# Side-chain replacements in a minibinder against an alpha-D-phosphohexomutase domain

The target was an alpha-D-phosphohexomutase C-terminal domain-containing protein from Prevotellaceae.

Target sequence: MALFLTGLAKKKCKVSELRATFPNYTIAKNRIDLTPDTDIDAILHNIKDIYANDSNATVNDIDGVKIDFPDSWVHLRKSNTEPIIRVYSEAATIEQADALAKKITDIVN

Starting binder sequence: SSAALYAYLLRREMDSRHDAFIVSDLDDSEEKELIKKTGLTKEQAKKKMPAEFEAEFEAAVAAA

This is the structural model for those sequences.
């Protein structure tokens, strides 16, 4: 048997087995409170510009701003009914998702 | 290759959860705005794809 190393080492991994190794990813919901003086378009544009230059991030501004990192994301959008920016994030733990949201909100404040 | 497959599956899982969660949390006017911008419907956003995802993964592995 000449090819045992390659075949055995590259054994096909079932998706269900690979998924079992994923952390329990958790979505956090946060907010940034606005005042009448707040220019939300300027806030979102600034955040987009900061992360547009980050090689580890992908920025999408179709609906507010969404920033994708290899193992997390954060999405900011204006609320139509409350004077807030909705901040959604997902990471391997709720603590990490909230920390990401705080990092973004600290840029604003 | 295993690292690339892991990253691909992780991203797809996160995208699916993002779509389902954000549509479920938005109010009616926000949801209509999102649908207009993206074409994403509430039905599409809430669609789970564990079986379809597994089938697509197996097909991609077989093609490689």

All structures and outcomes here were computed from models of the complex, not measured.

## Arg17 to Tyr, Asp25 to Tyr

The binder's Arg17 formed a salt bridge with target Glu90, while its Asp25 paired with target Lys29 and hydrogen-bonded to Tyr88. Replacing both with tyrosine made a far poorer predicted binder than the starting design, which remained the incumbent. No reliable binding mode emerged, probably because neutral rings could not preserve either charge pair.

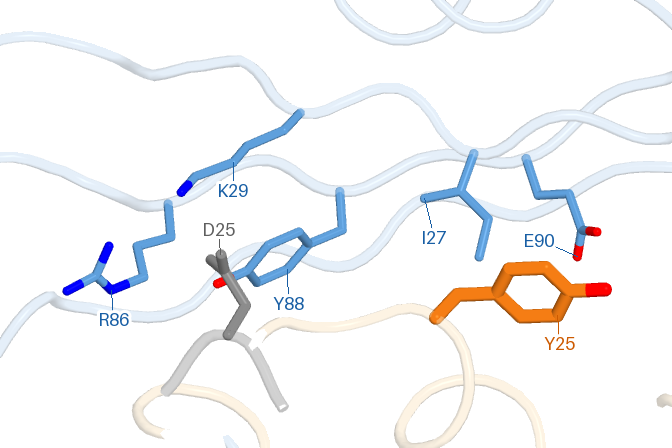
Asp25 to Tyr is overlaid on the incumbent's pose near target Lys29 and Tyr88, with the old side chain gray, the new one orange and target residues blue. Here and below, any dashes link polar atoms that lie close in one sampled model; the text goes by what most predictions agree on, which may be fewer bonds.

## Glu13 to Ile, Thr38 to Leu

On the binder's first helix, Glu13 paired with target Arg19 and lay against Phe22; on the second, Thr38 only grazed target Ile62. The design ranked far lower, and its placement was uncertain. Losing the charge opposite Arg19 was a plausible cause, though Leu38 may have contributed.

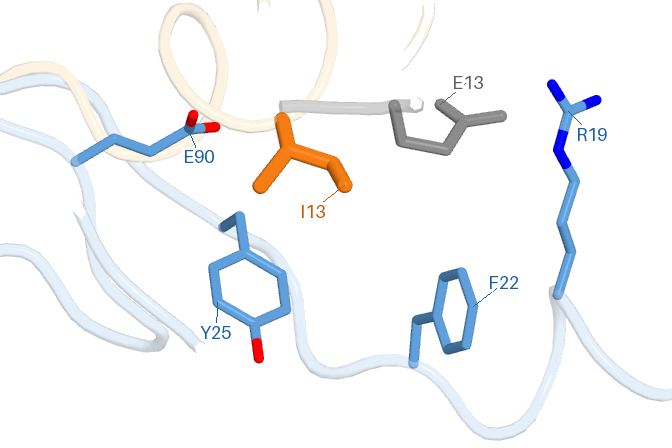
Glu13 to Ile is overlaid on the incumbent's pose beside target Arg19 and Phe22.

## Leu9 to Gln, Glu33 to Phe

Binder Leu9 rested on target Leu18 and Phe22, and binder Glu33 made polar contacts with target Arg77 and Asn80. A much poorer predicted binder resulted, with no dependable pose. Both replacements seemed mismatched: a polar amide faced a hydrophobic patch, and a hydrophobic ring faced polar partners.

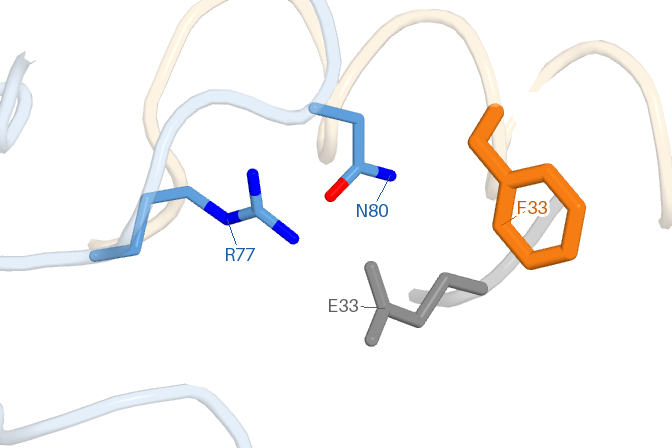
Glu33 to Phe is overlaid on the incumbent's pose near target Arg77 and Asn80.

## Arg17 to Gln, Lys37 to Phe

These replacements altered the binder's Arg17, partner of target Glu90, and its Lys37, which touched target Ile62 and paired with Asp63 while lying near the like-charged Arg77. The design fell far below the incumbent in rank and could not be placed reliably. Any relief of repulsion was presumably outweighed by the lost salt bridges.

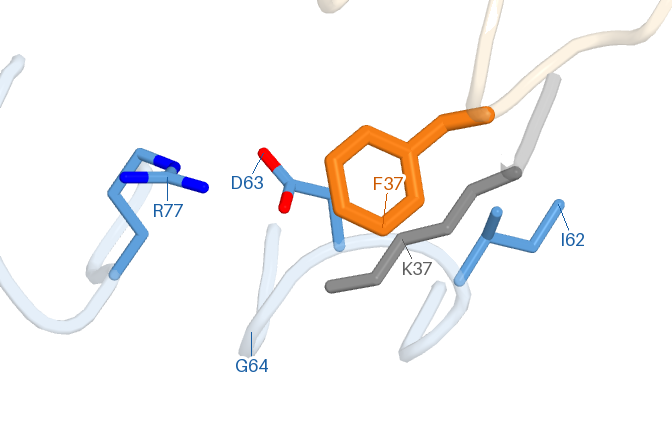
Lys37 to Phe is overlaid on the incumbent's pose among target Ile62, Asp63 and Arg77.

## Met14 to Arg, Phe21 to Tyr, Glu33 to Asp

Binder Met14 lay against target Asp71, Ser72 and Trp73, and binder Phe21 against target Ile27 and Tyr88. The binder's Glu33 engaged target Arg77 and Asn80. This design was a better predicted binder and became the incumbent.

Arg14 still touched the target's Trp73, but added a salt bridge to Asp68 and hydrogen bonds to the backbone of Phe69, Pro70 and Ser72. Tyr21 preserved the ring's contacts, while the shorter Asp33 kept target Asn80 and lost Arg77. Arginine can donate hydrogen bonds to backbone carbonyls as methionine cannot, making it an attractive explanation, but its contribution was not isolated.

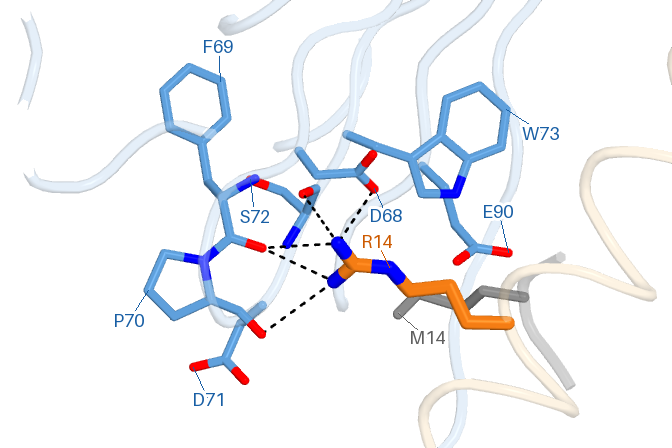
Met14 to Arg is shown with target Asp68, Phe69, Pro70, Ser72 and Trp73.

## Glu13 to Trp, Asp15 to Tyr

In the new incumbent, Glu13 still contacted target Arg19 and Phe22, and Asp15 sat near the like-charged target Asp68. With aromatic residues at both positions, the design ranked lower. Trp13 leaned on target Arg19 and Phe22, and Tyr15 on Asp68, but binder Arg14 lost its bonds to target Asp68, Phe69 and Pro70. The added packing apparently did not repay the lost polar contacts.

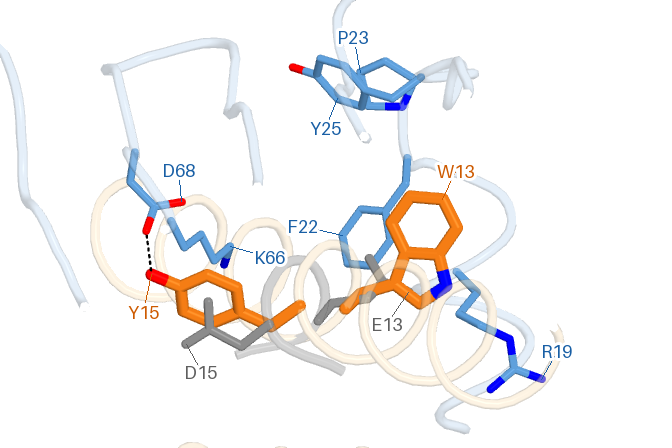
Glu13 to Trp and Asp15 to Tyr are shown with target Arg19, Phe22 and Asp68.

## Glu13 to Gln, Ala45 to Glu

Binder Glu13, the partner of target Arg19, became its neutral amide, while Ala45, on the third helix and without steady target contact, became an acid. The design was a far poorer predicted binder, lacking a trustworthy pose. Since glutamine nearly matches glutamate in size, charge seemed important at position 13, although Glu45 could have disturbed the binder itself.

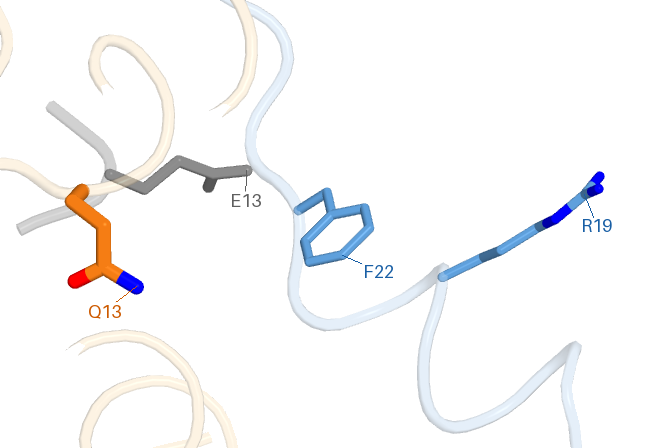
Glu13 to Gln is shown beside target Arg19 and Phe22.

## Glu13 to Gln, Lys32 to Glu, Ala51 to Lys

The same replacement opposite target Arg19 was combined with changes at binder Lys32 and Ala51, neither in steady contact with the target. This design also ranked far lower. Gln13 retained target Phe22 but lost the salt bridge; binder Phe57 also left Arg19, and binder Glu30 lost target Arg86. A similar result with different accompanying replacements strengthened the case for an acid at position 13.

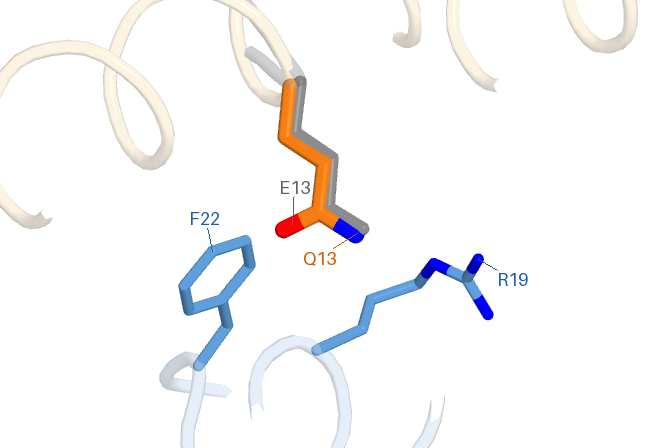
Glu13 to Gln is drawn with target Arg19 and Phe22.

## Ile22 to Arg, Glu58 to Arg

Binder Ile22 nestled against target Arg77 and Tyr88, whereas binder Glu58 merely brushed target Val15. Arginine at both gave a much poorer predicted binder with an unresolved placement. A long, positive side chain may have been crowded and repelled beside Arg77.

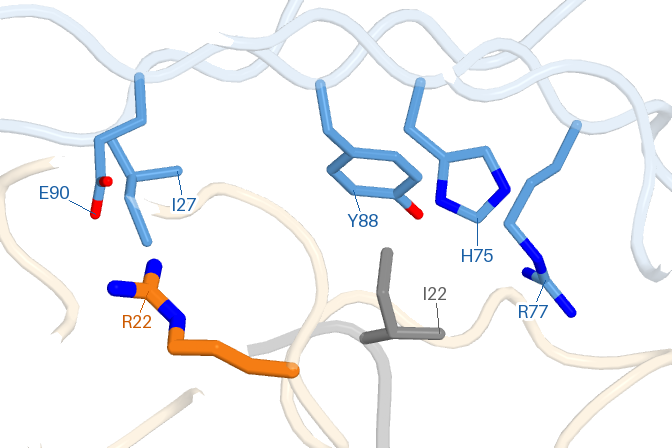
Ile22 to Arg is overlaid on the incumbent's pose near target His75, Arg77 and Tyr88.

## Leu10 to Tyr, His18 to Met

The binder's Leu10 touched target Phe22. Its His18 lay against target Lys66, Trp73 and His75, hydrogen-bonding to the last. The design ranked below the incumbent. Tyr10 additionally reached target Pro23, but Met18 kept only Trp73, and binder Arg14 lost its bond to target Ser72. Losing histidine's combination of ring packing and hydrogen bonding probably outweighed the gains.

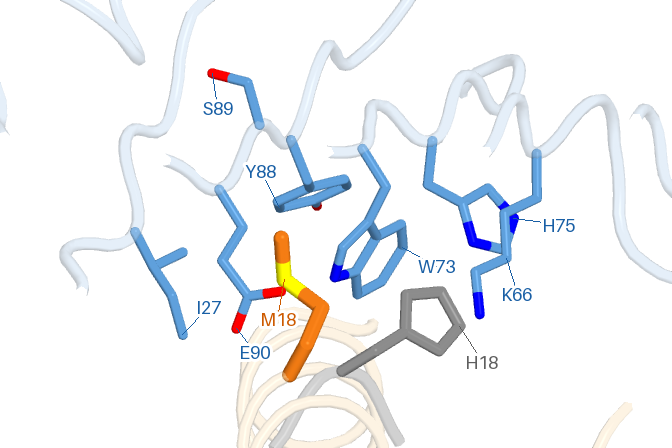
His18 to Met is shown with target Lys66, Trp73 and His75.

## Leu10 to Trp, Arg17 to Leu

Binder Leu10 adjoined target Phe22, while binder Arg17 now lay along target Tyr25 as well as pairing with Glu90. Replacing both produced a far poorer predicted binder whose pose was unreliable. The lost charge pair, the bulk of tryptophan, or both could have been responsible.

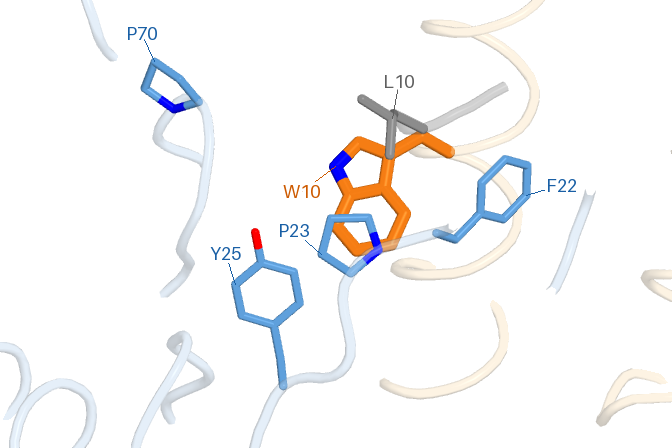
Leu10 to Trp is shown near target Phe22, Pro23, Tyr25 and Pro70.

## Leu10 to Glu, Arg17 to Gln

The same binder positions, facing target Phe22 and Glu90 respectively, next received polar replacements. The design ranked lower. Glu10 still touched target Phe22, but Gln17 made only glancing contact with Ile27 and Glu90. Binder Arg14 switched its salt bridge from target Asp68 to Glu90, suggesting that one arginine could not serve both acidic sites.

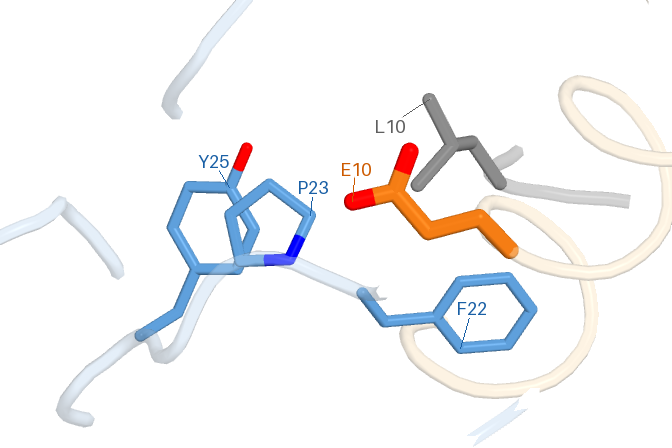
Leu10 to Glu is shown with target Phe22, Pro23 and Tyr25.

## Leu10 to Ile, Glu13 to Ser

Both original binder residues contacted target Phe22, and Glu13 also paired with Arg19. The design was a much poorer predicted binder, and no convincing pose was found. Serine lacked glutamate's charge and reach, a likely cause, though isoleucine's branching near the backbone might also have altered packing.

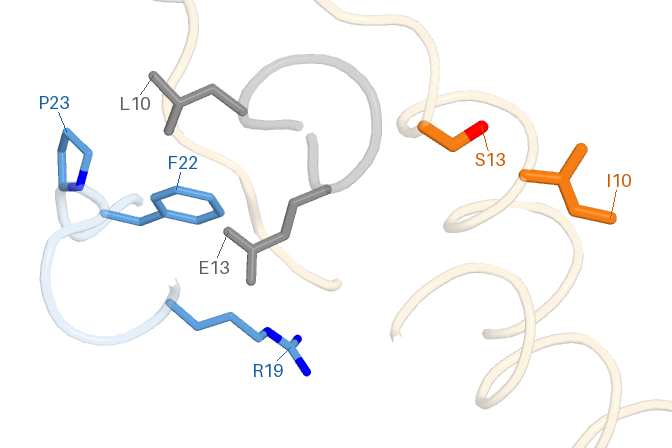
Leu10 to Ile and Glu13 to Ser are overlaid on the incumbent's pose near target Arg19 and Phe22.

## Arg12 to Leu, Ser16 to Leu

Neither Arg12 nor Ser16, on the binder's first helix, contacted the target consistently. The design with leucine at both ranked higher and became the incumbent. Leu12 stayed clear of the target and Leu16 only skimmed its Arg19. Binder Asp15 no longer lay near target Asp68, but binder Glu54 lost a salt bridge to Arg19. These contacts did not clearly explain the gain; leucine may have favored the helix more than serine did.

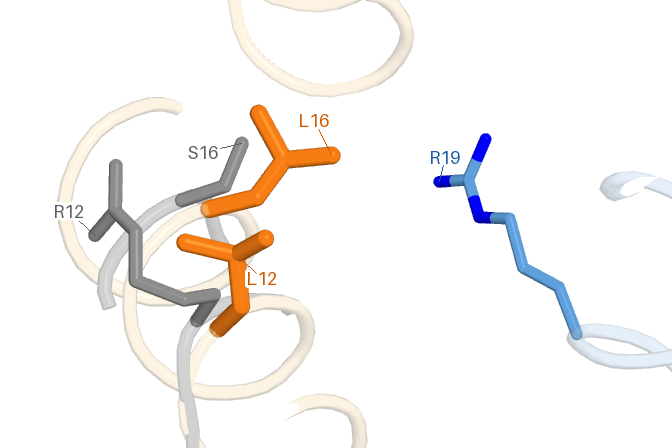
Ser16 to Leu and Arg12 to Leu are shown with target Arg19.

## Arg14 to Lys, Glu30 to Lys

Binder Arg14 held target Asp68 and the nearby backbone, while binder Glu30 touched target Asn80 and paired with Arg86. This design ranked far below the incumbent, without a credible placement. Lysine lacks arginine's broad array of hydrogen-bond donors, and at position 30 it reversed the charge facing Arg86. Either could have accounted for the decline.

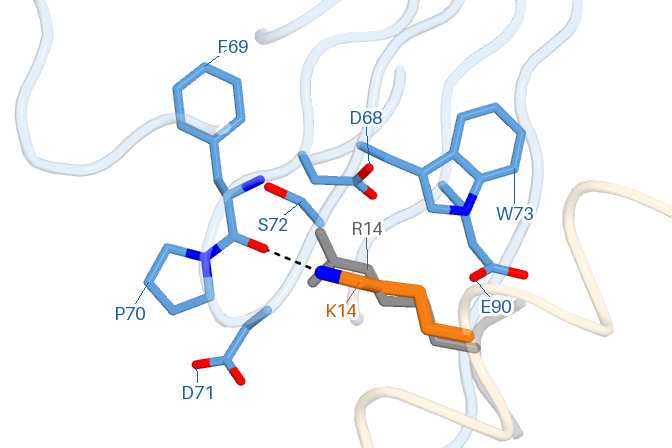
Arg14 to Lys is shown with target Asp68, Phe69, Pro70, Ser72 and Trp73.

## Ala20 to Met, Ala51 to Lys

These alanines, on the binder's first and third helices, had no steady target contacts. The design was a better predicted binder and took over as incumbent. Neither new side chain engaged the target, so contacts left the improvement unexplained. The result did suggest that Lys51 had not driven the earlier decline alongside Gln13 and Glu32.

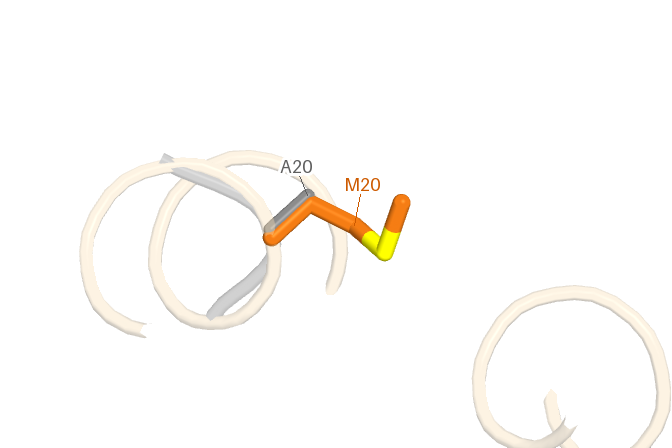
Ala20 to Met is shown, with no target residue close enough to draw.

## Leu9 to Val, Ile22 to Phe

Binder Leu9 sat against target Leu18 and Phe22, and binder Ile22 against target Arg77 and Tyr88. Although both positions stayed hydrophobic, the design ranked far lower and its pose was uncertain. Shape probably mattered: valine may have been too short, or phenylalanine too bulky.

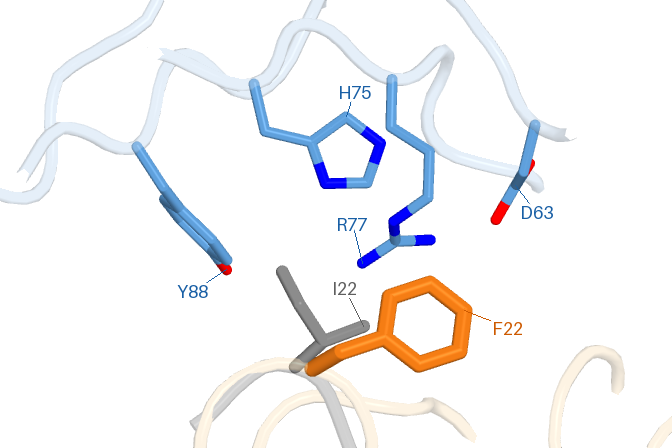
Ile22 to Phe is shown among target His75, Arg77 and Tyr88.

## Ile22 to Thr, Glu58 to Val

The binder's Ile22 was wedged against target Arg77 and Tyr88, and its Glu58 lightly touched target Val15. A far poorer predicted binder resulted. Thr22 only grazed target His75, Arg77 and Tyr88, Val58 made faint contacts with Lys11 and Val15, and binder Arg14 lost its bond to target Ser72. The smaller, polar threonine probably filled the site inadequately, though it was not tested alone.

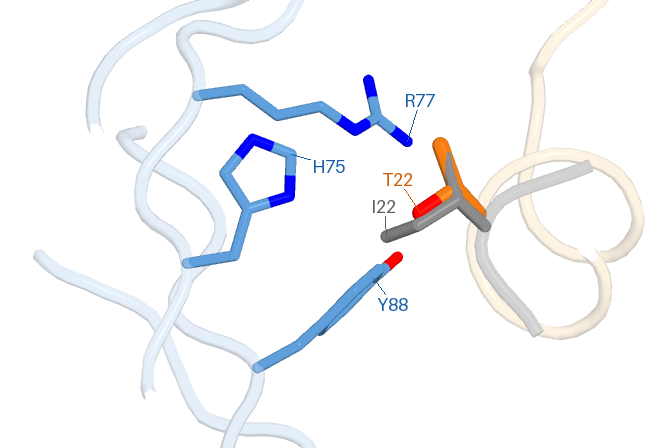
Ile22 to Thr is shown with target His75, Arg77 and Tyr88.

## What the predictions favored

The best design carried Met14 to Arg, Phe21 to Tyr, Glu33 to Asp, Arg12 to Leu, Ser16 to Leu, Ala20 to Met and Ala51 to Lys. It was a far better predicted binder than the starting design, with a confidently modelled interface.

Final binder sequence: SSAALYAYLLRLERDLRHDMYIVSDLDDSEEKDLIKKTGLTKEQAKKKMPKEFEAEFEAAVAAA

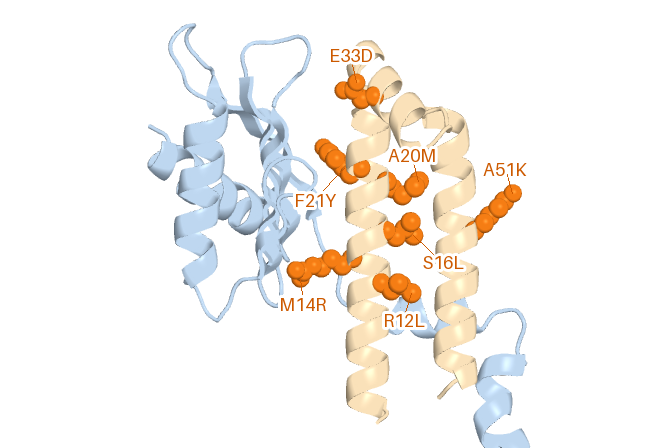
The whole complex is shown with the target pale blue, the binder pale orange and the side chains that differ from the start as orange spheres.

Because replacements were always combined, individual preferences remained inferences. The predictions favored complementary charges along the binder's first helix: Glu13 opposite target Arg19, Arg14 opposite Asp68 and the neighboring backbone, Arg17 opposite Glu90, and Asp25 opposite Lys29. On the second helix, Glu30 and Asp33 supplied acidic partners for the target's Arg86 and Asn80.

Among these charges, the models favored closely fitting side chains. Binder Tyr6, Leu9, Leu10 and Phe57 covered the hydrophobic patch around target Phe22. Binder His18 provided a hydrogen-bonding ring at target His75, while an aromatic residue at position 21 and a medium-sized hydrophobic one, isoleucine, at position 22 met target Tyr88.

The predictions argued against neutralizing or reversing the first helix's paired charges or Glu30, and against changing the size or polarity of Leu9, Leu10 and Ile22. Further gains came from positions with little or no target contact, with the main interface left intact.